# Swapping side chains in a minibinder

The target is a type II secretion system chaperone protein.

Target sequence: MTQIYDASPKELAAMAQRYLRDGILSRATYCYERLMYLGCLRRTGYLRLALVYTKQGKDNAAERVLNRYRAIYKY

Starting binder: MSKKEKIKKLLGEIVKILNKTPNNNIIKKLIIEALKSAGRLKIKPKEPISKKEFIKLVIEMVYSLKGMSKKAKKELIKLMKKFIKVVYK

Structure prediction before any mutation:
Amino acid sequence: MTQIYDASPKELAAMAQRYLRDGILSRATYCYERLMYLGCLRRTGYLRLALVYTKQGKDNAAERVLNRYRAIYKY
Amino acid sequence: MSKKEKIKKLLGEIVKILNKTPNNNIIKKLIIEALKSAGRLKIKPKEPISKKEFIKLVIEMVYSLKGMSKKAKKELIKLMKKFIKVVYK
């Protein structure tokens, strides 16, 4: 398995979903945030990142990501 | 009933169930936004979501709701799947 720091965007997306499924929320957050920084976070990725933040009790961060999603996709 | 009217009615039913869940404000907003996004994907989708991926996403969201019984979650998922099937028809 590629280490998280060297992962390509495709590998980061797969790792993020696995970490989220397994409940390893801090690592899922890192992967989704990394994808967002790289400009590689897809539509469902924004919704999943907001979900991860909500599960961590980070409501302000979840709201910011949801607002960003609305701005990008508008509908 | 038209497709648009059926989608709007199903969304209203889902929202009524969600409004019975206290202290889930952010995840409720997230679920509603996801469902509205699916209803809009047919007009001019920027990034389409497959039916399979969308069903997986909404299941993940429902199981994150607090203060809802397993039975209620299963019934909500059935209703959301019905919504998704109408949207992707």
């Amino acid at each position: 398995m590629t280490q998280i720091y060297d992962a390509s965007p495709k590998e980061l997306a797969a790792m993020a979903q696995r970490y989220l499924r397994d409940g390893i929320l801090s690592r899922a957050t890192y992967c989704y945030e990394r994808l967002m920084y790289l400009g590689c976070l897809r539509r469902t990725g924004y919704l999943r990142l907001a979900l991860v933040y909500t599960k961590q009790g980070k409501d302000n961060a979840a709201e910011r990501v949801l607002n960003r999603y609305r701005a990008i996709y508008k509908y | 009933m038209s497709k648009k009217e059926k989608i709007k009615k199903l969304l209203g039913e889902i929202v009524k169930i969600l409004n019975k869940t206290p202290n889930n404000n952010i995840i409720k907003k997230l679920i509603i936004e996801a469902l509205k996004s699916a209803g809009r994907l047919k007009i001019k989708p920027k990034e389409p979501i497959s039916k399979k991926e969308f069903i997986k996403l909404v299941i993940e969201m429902v199981y994150s709701l607090k203060g809802m019984s397993k039975k209620a979650k299963k019934e909500l998922i059935k209703l959301m799947k019905k919504f998704i099937k109408v949207v992707y028809k």

All structures and binding effects here are computed, not measured.

## Step 1

Q: Binder S37 hydrogen-bonds to target Y69 and Y75, E47 to target R43 and Y73, and E53 engages target T44 and R48. Would swapping S to M at position 37, E to R at 47 and E to L at 53 outcompete the start?

A: No, it is predicted to lose heavily. No reliable pose emerges, perhaps because several polar links disappear together.

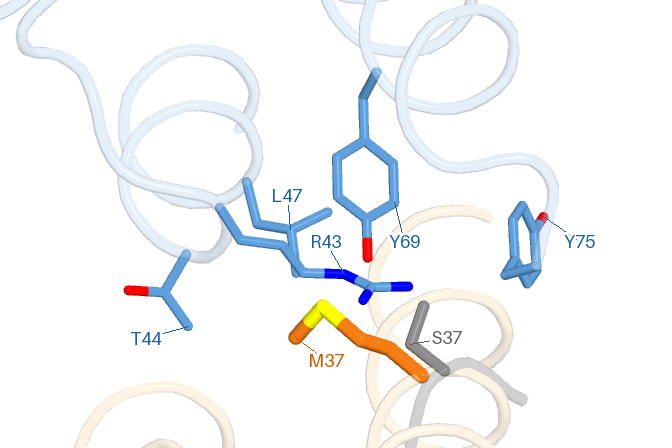
S to M at 37 (old side chain gray, new orange), with target R43, Y69 and Y75 in blue. Each close-up shows one of several predicted models, with close polar atoms joined by dashes; the text follows the consensus of the predictions, so the two can differ.

## Step 2

Q: Binder R40 rests on target Y75, and L41 grazes target R43. Do R to D at position 40 and L to E at 41 improve affinity?

A: Yes, predicted affinity improves, making this the running best. Neither acid makes much contact, but binder E47 gains a salt bridge to target R42. Negative charge probably suits this arginine-rich patch.

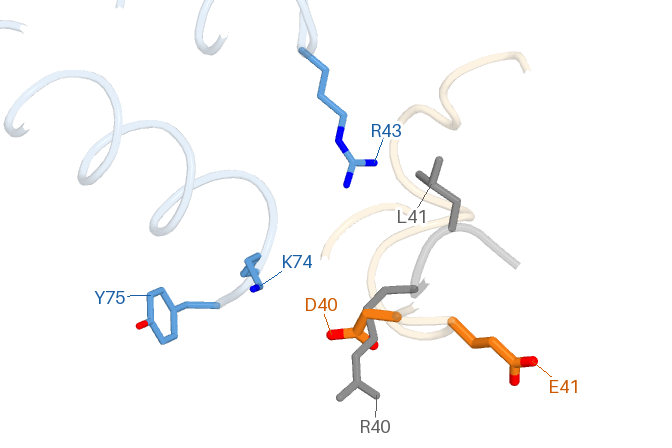
R to D at 40 and L to E at 41, with target R43, K74 and Y75.

## Step 3

Q: Binder K29 contacts target E63 and L66, S37 bonds to target Y69, and M61 touches target L47. Are K to Q at position 29, S to G at 37 and M to Q at 61 favourable?

A: Yes, they are predicted favourable, and all carry forward. Q29 hydrogen-bonds to target R70, and binder D40 pairs with target R43. Both links may help, though no swap is isolated.

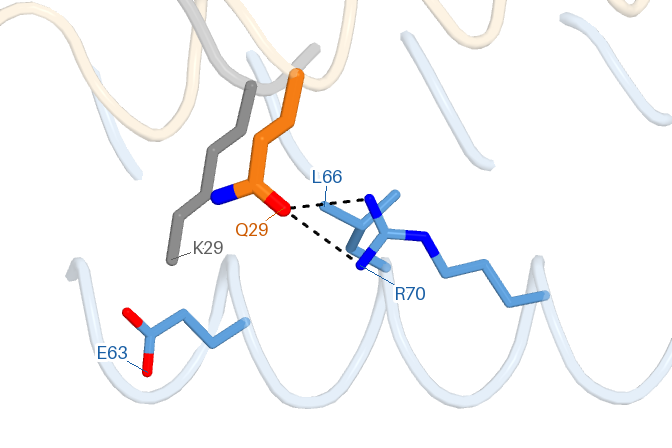
K to Q at 29, with target E63, L66 and R70.

## Step 4

Q: Binder D40 and E41 pair with target R43, and E53 with target R48. Say we swap D to P at position 40, E to I at 41 and E to L at 53: gain, loss or no change?

A: A large predicted loss, with no trustworthy pose. Three salt-bridging acids vanish, and proline may disrupt the helix.

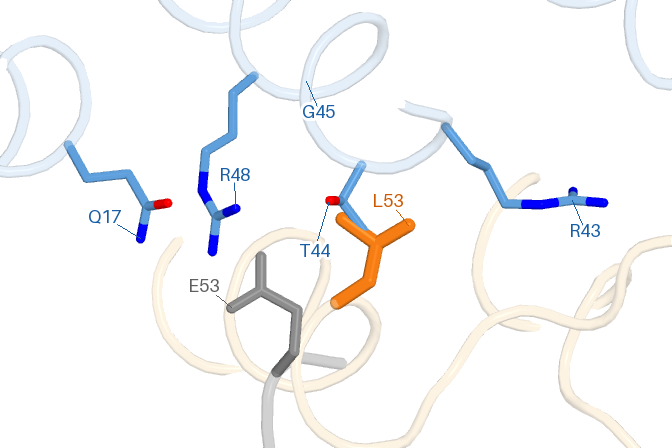
E to L at 53, overlaid on the earlier pose, with target T44 and R48.

## Step 5

Q: Binder E33 pairs with target R70, E60 with target R48, and F54 lies against target R43 and T44. Do E to R at position 33, F to V at 54 and E to D at 60 reduce affinity?

A: Yes, predicted affinity falls sharply. R33 sits near target R70, while V54 and D60 lose contact. Charge repulsion and lost packing are likely causes.

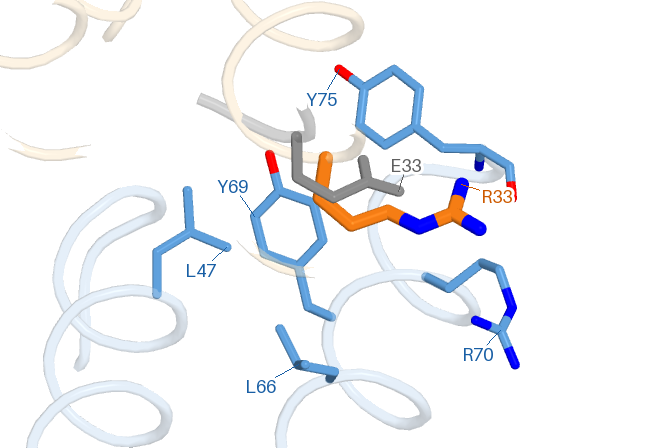
E to R at 33, with target Y69, R70 and Y75.

## Step 6

Q: Binder I27 touches target L51 and T54, G37 grazes the target, and L57 meets target T44, L47 and R48. Is binding increased, decreased or unchanged by I to Y at position 27, G to F at 37 and L to W at 57?

A: Greatly decreased, in the prediction. The binder shifts and W57 reaches target L20, suggesting too much bulk for the earlier fit.

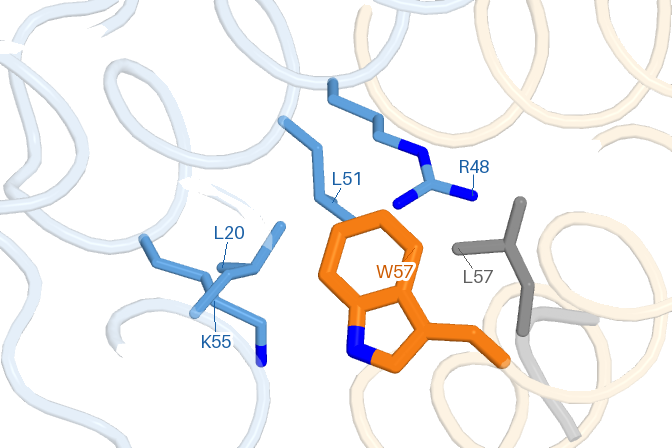
L to W at 57, old binder overlaid on the new pose, with target L20, R48 and L51.

## Step 7

Q: Binder K46 skims target I72 and Y73, and S50 has no lasting contact. Would K to R at position 46 and S to T at 50 outcompete the running best?

A: No, the variant is expected to lose badly. The pose moves, and binder I27 leaves target L51 and T54. The new residues' sparse contacts don't explain why.

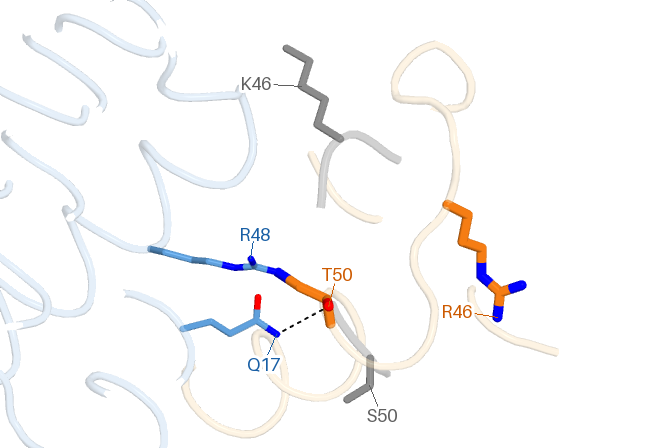
K to R at 46 and S to T at 50, old binder overlaid on the new pose, with target Q17 and R48.

## Step 8

Q: Binder G39, K44 and I59 lack stable target contacts. Do G to V at position 39, K to N at 44 and I to K at 59 give better affinity?

A: Yes, computed affinity is better, and this becomes the running best. The replacements also stay off the target, so contacts leave the gain unexplained.

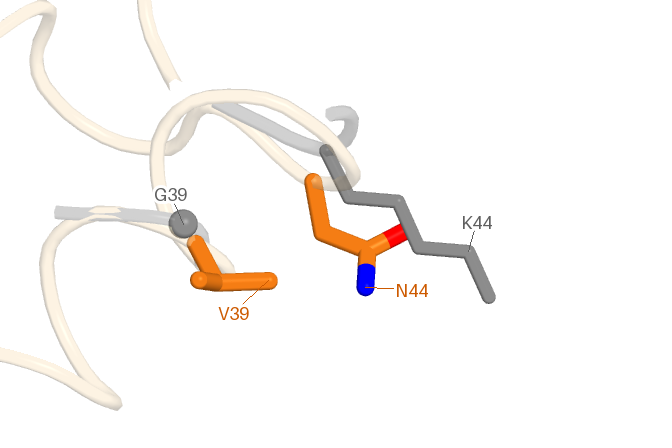
G to V at 39 and K to N at 44, with no target residue nearby.

## Step 9

Q: Binder D40 pairs with target R43, and I49 touches target R43 and T44. Are D to N at position 40 and I to V at 49 favourable?

A: They are predicted neutral and are not kept. N40 retains target Y75 but loses the salt bridge; neighbouring binder E41 may cover for it.

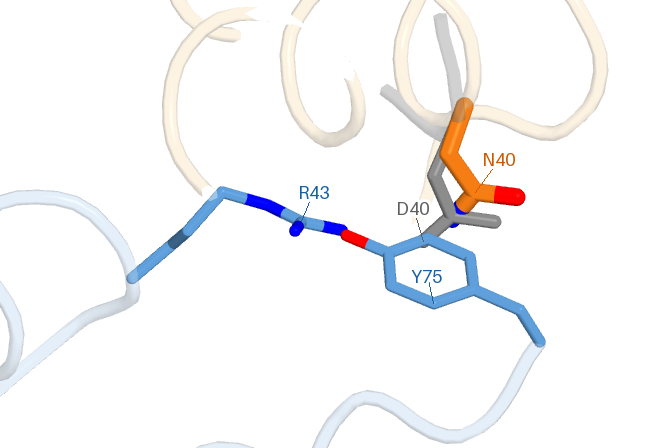
D to N at 40, with target R43 and Y75.

## Step 10

Q: Binder E53 and L57 both contact target T44 and R48, while Q61 grazes target L47 and L51. Say we swap E to F at position 53, L to M at 57 and Q to N at 61: gain, loss or no change?

A: A large modelled loss. F53 lies against target R48 but cannot pair with its charge, and M57 disengages. Either could be costly.

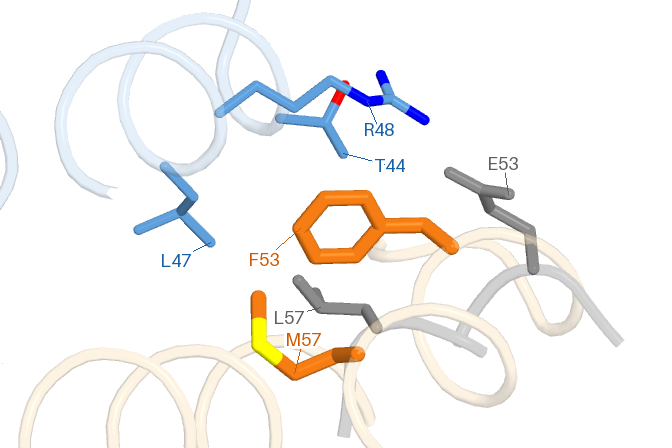
E to F at 53 and L to M at 57, old binder overlaid on the new pose, with target T44, L47 and R48.

## Step 11

Q: Binder E47 pairs with target R42, and E53 and E60 with target R48. Do E to K at position 47 and E to D at both 53 and 60 reduce affinity?

A: No, predicted affinity holds steady, and the running best stays. K47 and D60 lose their salt bridges, but D53 preserves the bonds to target T44 and R48, which may suffice.

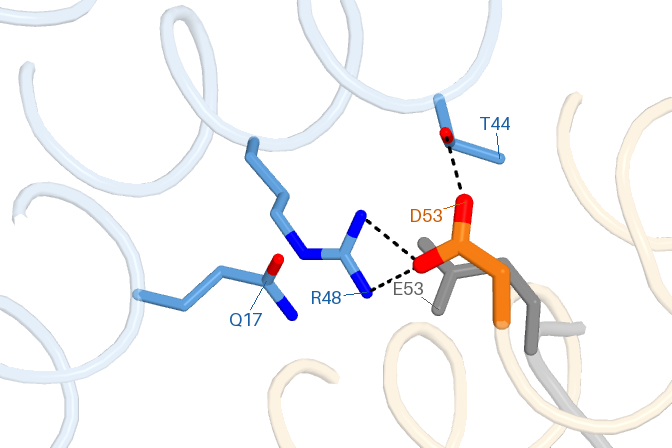
E to D at 53, with target Q17, T44 and R48.

## Step 12

Q: Binder E33 contacts target Y69 and R70, K46 is unengaged, and L57 meets target T44, L47 and R48. How would you classify binding after E to I at position 33, K to E at 46 and L to T at 57?

A: Predicted binding is greatly decreased, with no dependable pose. Losing a salt bridge and leucine's hydrophobic surface together may be responsible.

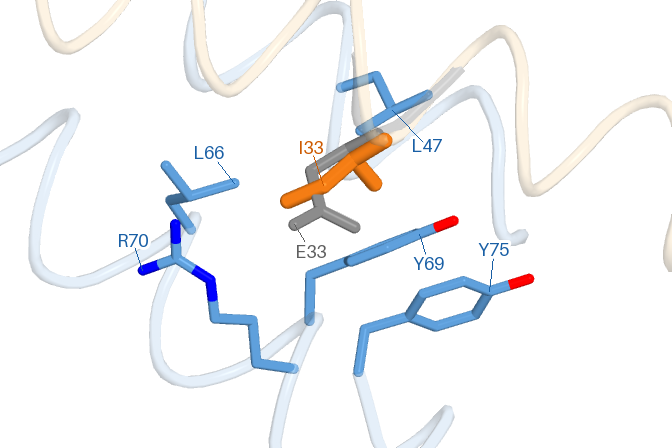
E to I at 33, with target L66, Y69 and R70.

## Step 13

Q: Binder E33 pairs with target R70, D40 with target R43, and L57 spans target T44, L47 and R48. Would E to W at position 33, D to L at 40 and L to V at 57 outcompete the running best?

A: No, the variant is predicted to lose. W33 spreads across target L66, Y69, R70 and Y75, but V57 reaches only target T44. The ring apparently cannot offset the lost contacts.

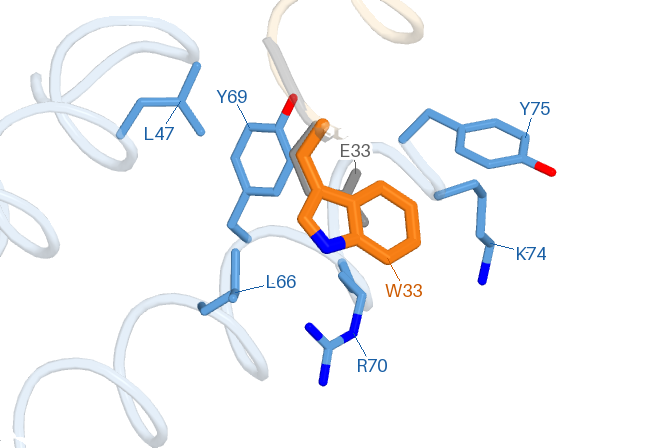
E to W at 33, with target L66, Y69, R70 and Y75.

## Step 14

Q: Binder S2 is unengaged, and E41 pairs with target R43. Do S to T at position 2 and E to N at 41 improve affinity?

A: No, modelled affinity is about equal, so neither is kept. N41 only brushes target R43, for which binder D40 may be partner enough.

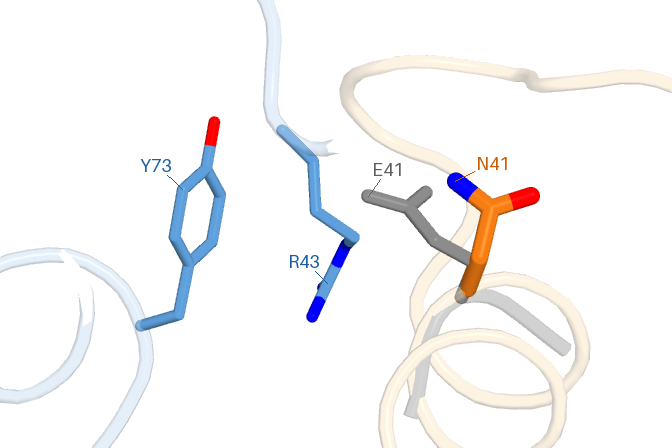
E to N at 41, with target R43 and Y73.

## Step 15

Q: Binder A34 grazes target L47, while E47 and E60 pair with target R42 and R48 respectively. Are A to V at position 34, E to A at 47 and E to D at 60 favourable?

A: No, they are predicted to be strongly unfavourable. A47 loses its salt bridge, and binder F54 leaves target R43. Since step 11 tolerates D60 and losing that bridge, V34 is a suspect, though its contacts look unchanged.

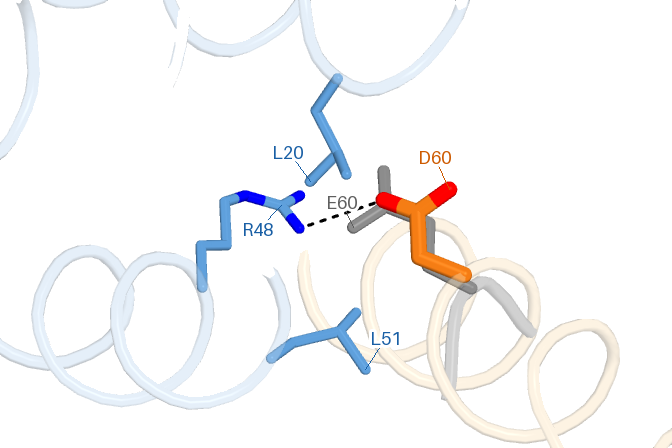
E to D at 60, with target L20, R48 and L51.

## Step 16

Q: Binder K46 has no regular partner, and E47 pairs with target R42. Say we swap K to H at position 46 and E to V at 47: gain, loss or no change?

A: No real change is predicted, and the running best stands. H46 settles against target Y73, possibly balancing the lost salt bridge.

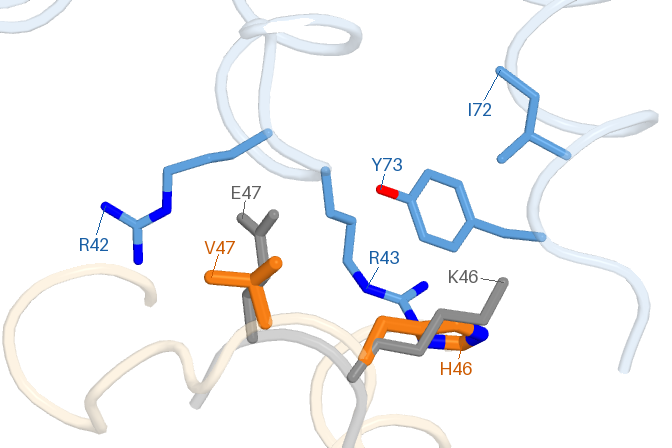
K to H at 46 and E to V at 47, with target R42 and Y73.

## Step 17

Q: Binder E47 engages target R42, and F54 rests on target R43 and T44. Do E to P at position 47 and F to L at 54 reduce affinity?

A: Yes, expected affinity drops steeply. Both positions lose contact, and binder D40 releases target R43. The missing ring may matter, as in step 5, or proline may distort the loop.

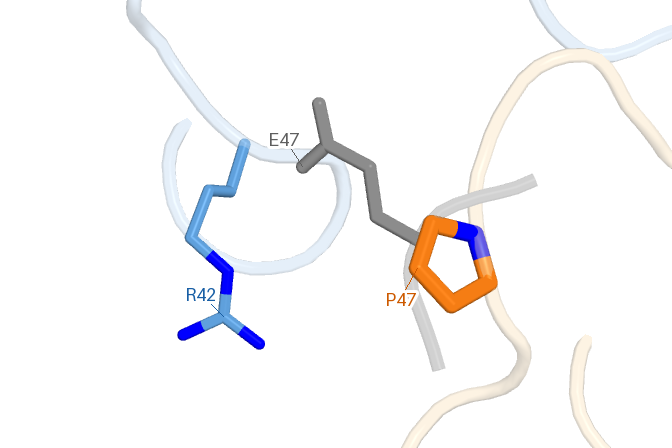
E to P at 47, with target R42.

## Step 18

Q: Binder K36 touches target Y75, G37 skims the target, and E41 pairs with target R43. Is binding increased, decreased or unchanged by K to V at position 36, G to Y at 37 and E to Q at 41?

A: Essentially unchanged in the prediction, so none is kept. Y37 fits against target R43 and T44, suggesting that bulk here does not alone explain step 6.

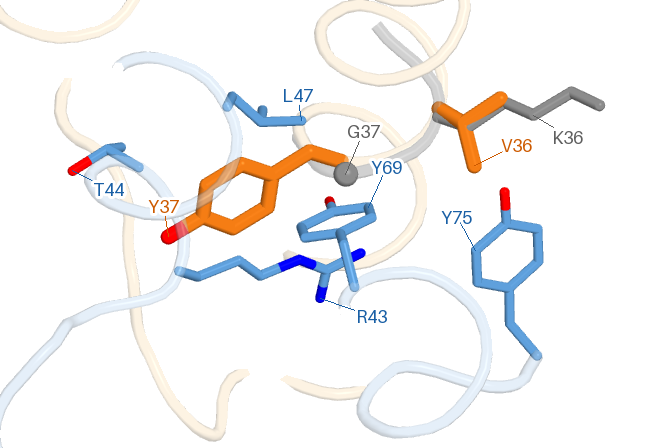
G to Y at 37 and K to V at 36, with target R43, T44 and Y75.

## Step 19

Q: Binder Q29 hydrogen-bonds to target R70, while D40 and E47 pair with target R43 and R42 respectively. Would Q to Y at position 29, D to F at 40 and E to S at 47 outcompete the running best?

A: Probably not; they are predicted to be evenly matched. Salt bridges disappear at binder positions 33, 40 and 47, but Y29 still bonds to target R70 and binder E33 now bonds to target Y69, perhaps compensating.

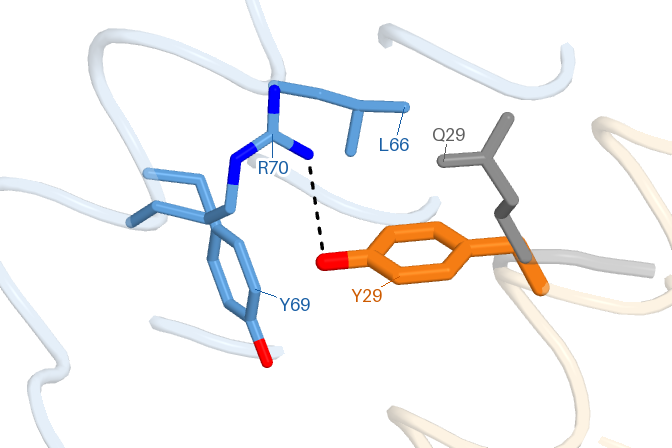
Q to Y at 29, with target L66, Y69 and R70.

## What this target wants

The overall best combines steps 2, 3 and 8. It is predicted to bind far better than the start, with a confidently modelled interface.

Final binder: MSKKEKIKKLLGEIVKILNKTPNNNIIKQLIIEALKGAVDEKINPKEPISKKEFIKLVKEQVYSLKGMSKKAKKELIKLMKKFIKVVYK

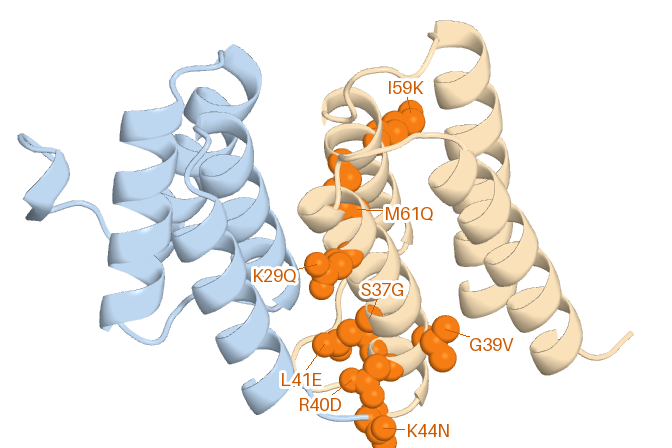
The final complex, target pale blue and binder pale orange, with changed side chains as orange spheres.

The predictions favour acids facing the target's arginines: binder E33 near target R70, D40 and E41 near target R43, and E or D at 53 near target T44 and R48. Either acid at 40 or 41 appears dispensable while the other remains. Binder position 29 suits a hydrogen-bonding Q or Y, and 47 accepts varied side chains.

They also favour hydrophobic packing, with binder F54 on target R43 and T44, and binder L57 on target T44, L47 and R48. Binder I26, I27 and L30 cover the patch around target L51, T54 and L66, though these positions are scarcely tested.

Avoid positive or hydrophobic residues at binder position 33, hydrophobic ones at 53, shrinking F54, replacing L57, and prolines at 40 or 47. Each appears only in variants with weaker predicted binding, but always alongside other swaps, so individual blame remains an inference.